# Mutating a minibinder against the toxin RelE

The target was the addiction module toxin RelE from the Patescibacteria group, possibly a single domain of it.

Target sequence: MNLSYTPQAVKQIQKLPQAEKKKVIRKLELLVTDPKVGKPLKGELEGLYSLRAWPYRIIYKIKSSTIIIYSVAHRQSAYRK

Starting binder: MEELINMIRAAYAVALEDDDPEARREARRKFSRFRRALRSGRVSERDLRRFLREAEELNRRIAERRRNQ

Modelled complex:
Amino acid sequence: MNLSYTPQAVKQIQKLPQAEKKKVIRKLELLVTDPKVGKPLKGELEGLYSLRAWPYRIIYKIKSSTIIIYSVAHRQSAYRK
Amino acid sequence: MEELINMIRAAYAVALEDDDPEARREARRKFSRFRRALRSGRVSERDLRRFLREAEELNRRIAERRRNQ
């Protein structure tokens, strides 16, 4: 499987602190070998998957032999208080 | 157009599961409006870019609100 990134996802990954970036990269490597490891989303979000890289979430879609990464975003910014 | 739709859906997927119930409520309202527009069959690419900006702005406001709380 190949990875493809939206421009937004690239930007989100580039802005991560180095320790968090390494964690996200490790999860992305897992997707290449096991694309269905993430949780399939339901209802109006059907066709998308969510994979946790605490405290971030990776939102992606599987299309043919390509995994399209749409977003890498912080799930819980409330802890910043 | 499919790519823009999926980008919008992905942005709302994060906001819809936010821990702040106010943020989730706003995300549901805006996502519902987007879904209704899609069902009409009359959504242009310009409309989709507008919806995407709205979704990204929502996520930005949520992040800023948390920083200030």

All structures and effects on binding were computed rather than measured, each verdict resting on how a predicted interface was rated.

1. The mutation D19N left computed binding about level. In the starting design, D19 sat in the loop after the binder's first helix, forming a salt bridge with target R75 and resting against target Q76. Asparagine, similar in size but uncharged, kept the Q76 contact and gave up the bridge, which suggested that this charge pair contributed little. The starting design remained the running best.

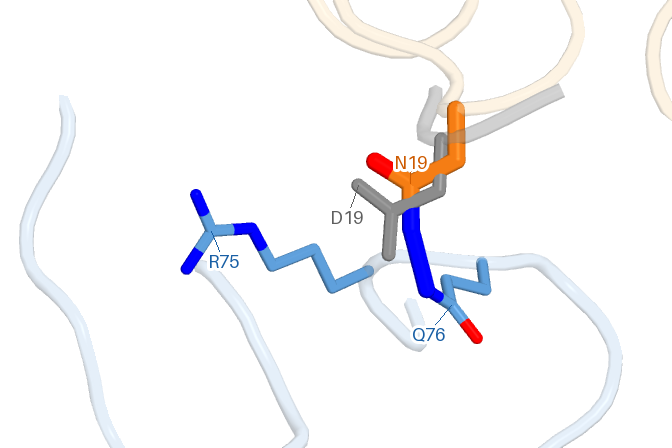
D19N is shown beside target R75 and Q76, with the old side chain in gray, the new one in orange and target residues in blue. Here and below, any dashes link polar atoms that lie close in one sampled model; the text follows the consensus of the predictions, so the two can differ.

2. With N6F, computed binding went down sharply. N6, on the binder's first helix, had lain against target Y70 and hydrogen-bonded to it. The mutant could not be placed reliably on the target, so the cause had to be inferred: a phenyl ring cannot make that bond, and it may have been too bulky for the space.

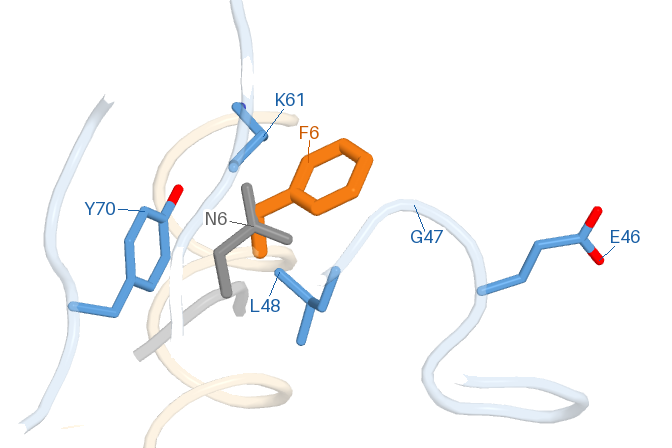
N6F is shown with target L48, K61 and Y70.

3. R67W made no appreciable difference to computed binding. R67, at the end of the binder's third helix, had only grazed target R80, and tryptophan found no lasting partner. A large aromatic surface apparently offered nothing this far out, and it was not kept.

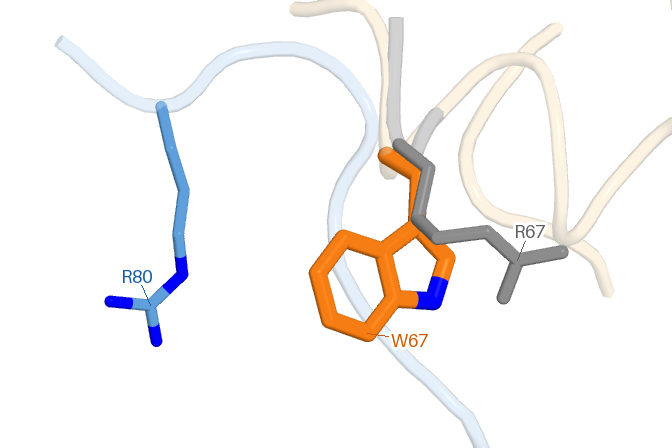
R67W is shown with target R80.

4. For Q69M, computed binding held steady. The binder's terminal glutamine had brushed target K81, whereas methionine made no persistent contact. Elsewhere, binder D19 picked up a hydrogen bond to the backbone of target S77, but the running best stayed the same.

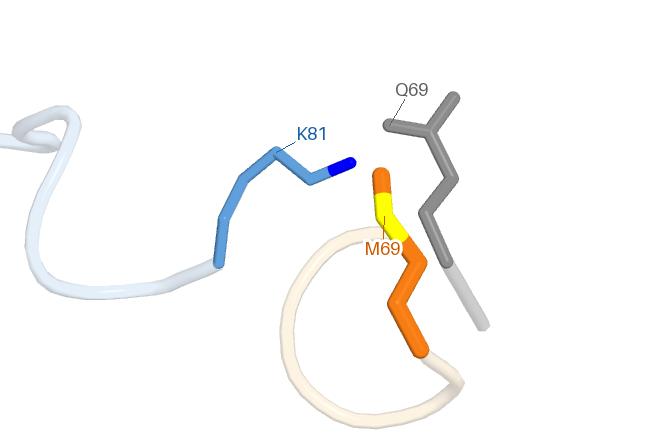
Q69M is shown with target K81.

5. E3Y sent computed binding down. E3, early in the binder's first helix, had only just reached target Y70, while tyrosine lay against both Y70 and target T6. These added contacts did not explain the decline, though they showed that touching more of the target need not help.

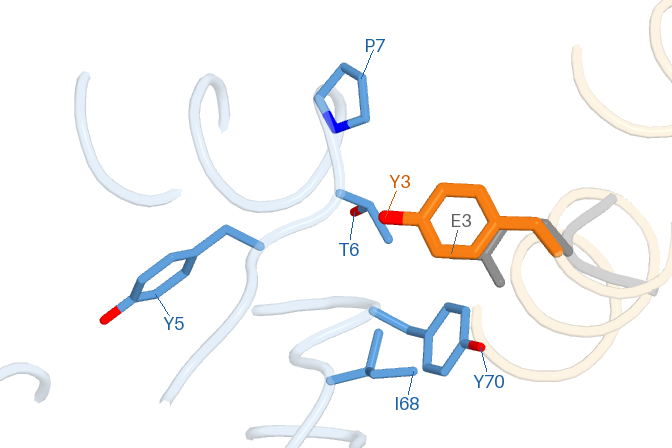
E3Y is shown with target T6, I68 and Y70.

6. In the E56R mutant, computed binding went down. E56, on the binder's third helix, had rested against target Q8. Arginine kept that contact and added a hydrogen bond to Q8, while binder R9 lost its bond to the backbone of target L45. The longer, oppositely charged side chain may have shifted how the binder sat.

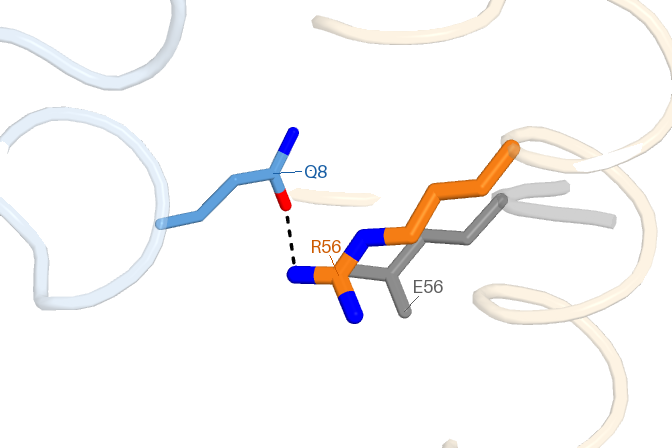
E56R is shown with target Q8.

7. A10F brought a steep fall in computed binding. The methyl group of A10, in the binder's first helix, had been tucked against target I59 and Y70. With phenylalanine, no dependable arrangement of the complex emerged. The helix probably approached the target too closely here to admit a ring, however hydrophobic the surroundings.

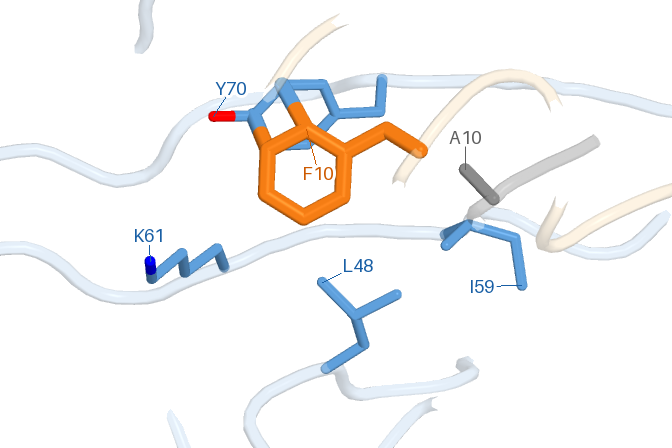
A10F is shown with target L48, I59, K61 and Y70.

8. After E17Q, computed binding was essentially unchanged. E17, on the binder's first helix, had formed a salt bridge with target R57. Glutamine instead lay along R57 and hydrogen-bonded to it, and its backbone bonded to target R75, so neutral contacts seemed able to replace the charge pair. Binder R9 again lost its bond to target L45, making that loss alone an unlikely explanation for E56R. The glutamate was retained.

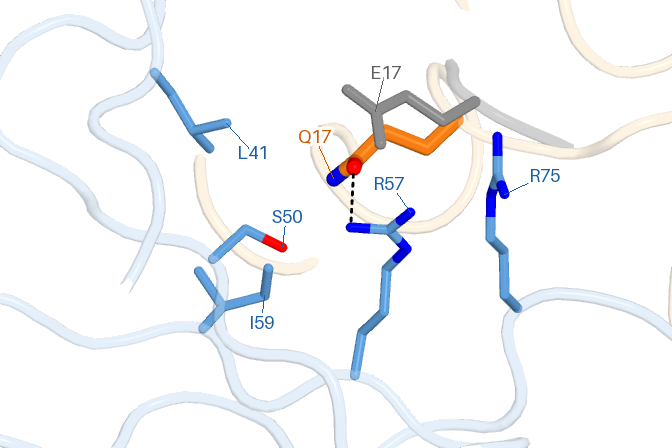
E17Q is shown with target R57, I59 and R75.

9. Q69R left computed binding roughly where it was. Like methionine before it, arginine gave up the faint contact with target K81 and settled on nothing else. The binder's tail appeared to lie outside the working interface, and glutamine stayed.

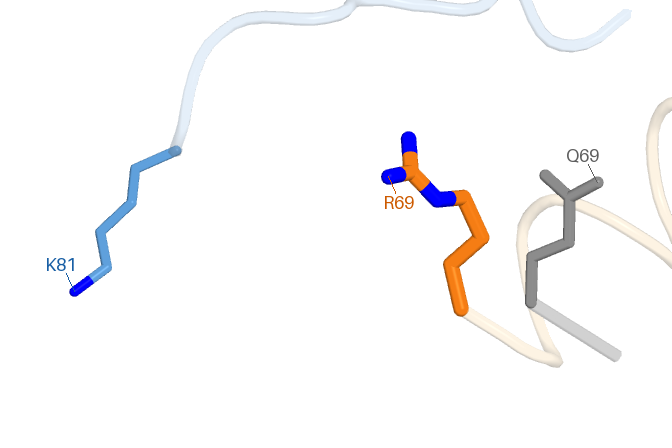
Q69R is shown with target K81.

10. With F31N, computed binding dropped a long way. F31 had reached from the binder's second helix to cover target E44 and L45, and the mutant's position on the target was uncertain. A small polar amide presumably could not replace the broad nonpolar face that the ring presented to the leucine.

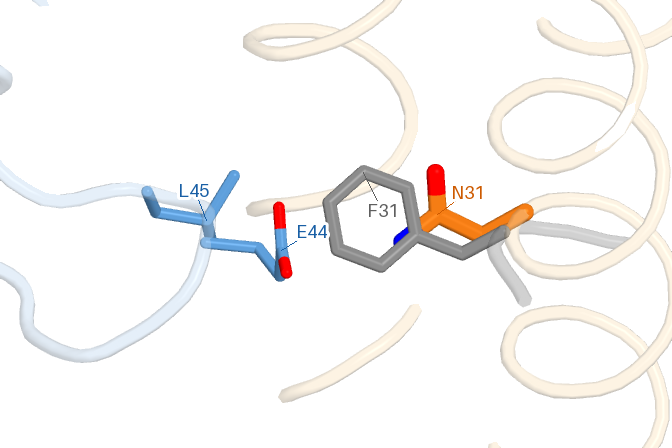
F31N is shown with target E44 and L45.

11. R9E drove computed binding far down. R9, on the binder's first helix, had hydrogen-bonded to the backbone of target E44, L45 and E46 while lying against L45 and L48 of the same loop. The mutant yielded no trustworthy complex. Arginine can donate hydrogen bonds to backbone carbonyls, whereas glutamate cannot, and this acidic loop would probably repel it too.

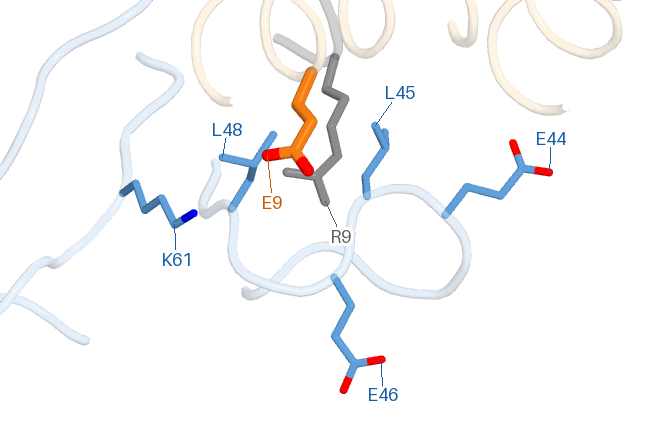
R9E is shown with target E44, L45, E46 and L48.

12. With V14Q, computed binding went up. V14, on the binder's first helix, had made nonpolar contacts with target I59 and A73. Glutamine preserved these, reached target S71, and hydrogen-bonded to both S71 and the backbone of target R57. Its methylenes likely did valine's job while its amide satisfied nearby polar groups. Although binder D19 eased away from target Q76, this mutant became the running best.

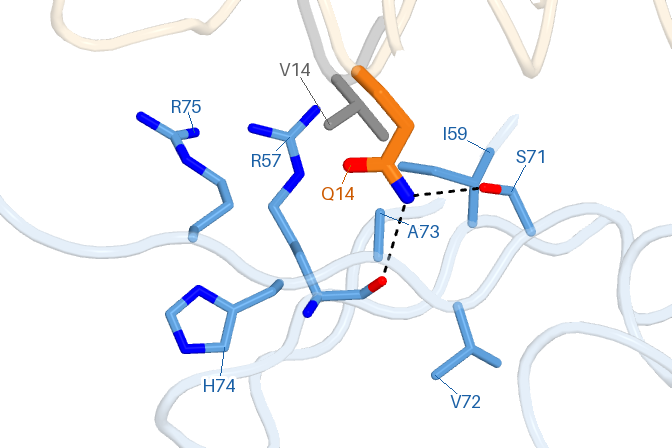
V14Q is shown with target R57, I59, S71 and A73.

13. Adding A13M to that design took computed binding down drastically. A13, also on the binder's first helix, had fitted against target L45 and I59, with its backbone hydrogen-bonded to target R57. The methionine mutant had no reliable placement. As at position 10, a larger side chain probably held the helix off the surface.

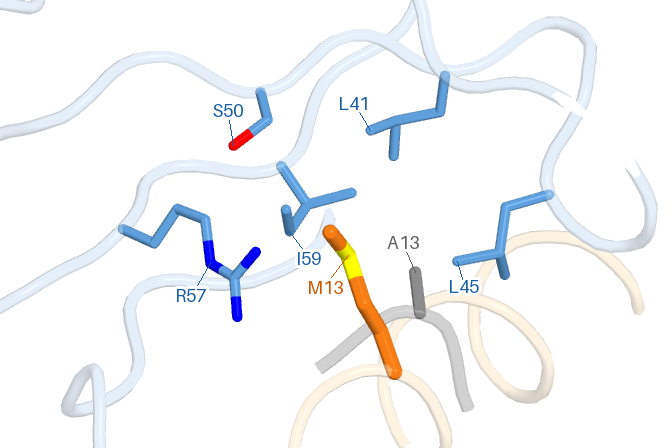
A13M is shown with target L45, R57 and I59.

14. D19E, made on the V14Q design, raised computed binding. There, the binder's loop aspartate had only skimmed target R75, Q76 and S77. Glutamate settled against S77, and binder R66 gained contact with target H74, including a hydrogen bond to its backbone. Since the charge was unchanged, and the similarly sized asparagine had made little difference earlier, extra reach was the likely benefit. The running best now carried V14Q+D19E.

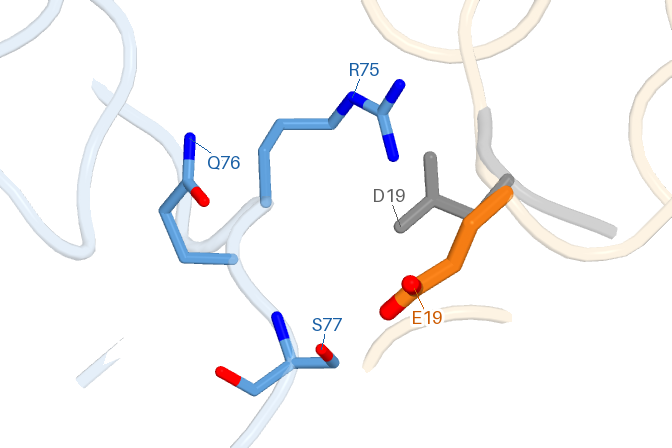
D19E is shown with target R75, Q76 and S77.

15. When R35M was added, computed binding went up. R35, on the binder's second helix, had lain against target E44 and formed a salt bridge with it. Methionine kept the close contact, and binder R28 and R39 each formed a new bridge to E44. Removing the middle arginine may have eased repulsion among these positive side chains and let the others approach. The mutation joined the running best.

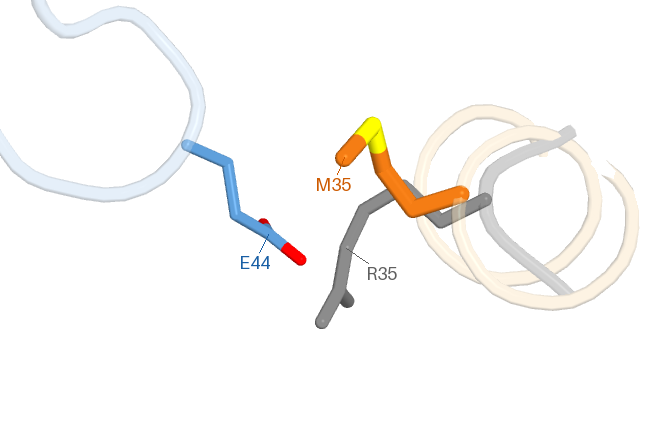
R35M is shown with target E44.

16. R61N did not noticeably move computed binding. Neither arginine nor asparagine engaged the target consistently from this spot on the binder's third helix, and the mutation was not carried forward.

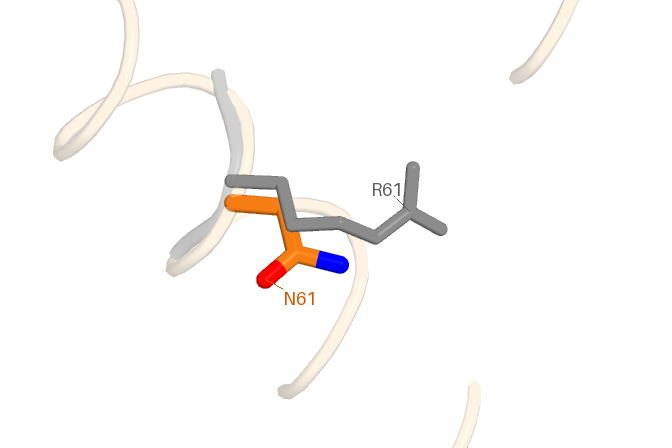
R61N is shown with no target residue near enough to draw.

The best design overall was V14Q+D19E+R35M. Its computed binding stood far above that of the starting design, and its interface was predicted with confidence.

Final binder: MEELINMIRAAYAQALEDEDPEARREARRKFSRFMRALRSGRVSERDLRRFLREAEELNRRIAERRRNQ

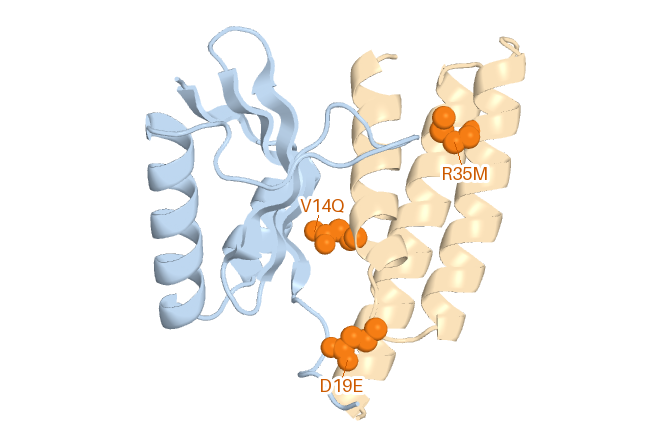
The whole final complex is shown with the target in pale blue, the binder in pale orange and the side chains of V14Q+D19E+R35M as orange spheres.

The predictions favored a binder whose first helix lay close against target L45, I59 and Y70. That meant small side chains at binder positions 10 and 13, asparagine over phenylalanine at 6, and arginine at 9 to bond with the backbone of the target's acidic loop. Position 14 did better with glutamine, which combined nonpolar contact with hydrogen bonds, while 17 accepted either glutamate or glutamine opposite target R57.

Beyond that helix, the predictions favored glutamate at binder position 19, which in the final complex bonded to the backbone of target S77. They also favored phenylalanine at 31 over target E44 and L45, and methionine at 35, flanked by binder R28 and R39 pairing with E44. The mutations at binder positions 61, 67 and 69 mattered little. The changes to avoid, by these predictions, were added bulk at 6, 10 or 13, tyrosine at 3, a small polar residue at 31, and charge reversal at 9 or 56.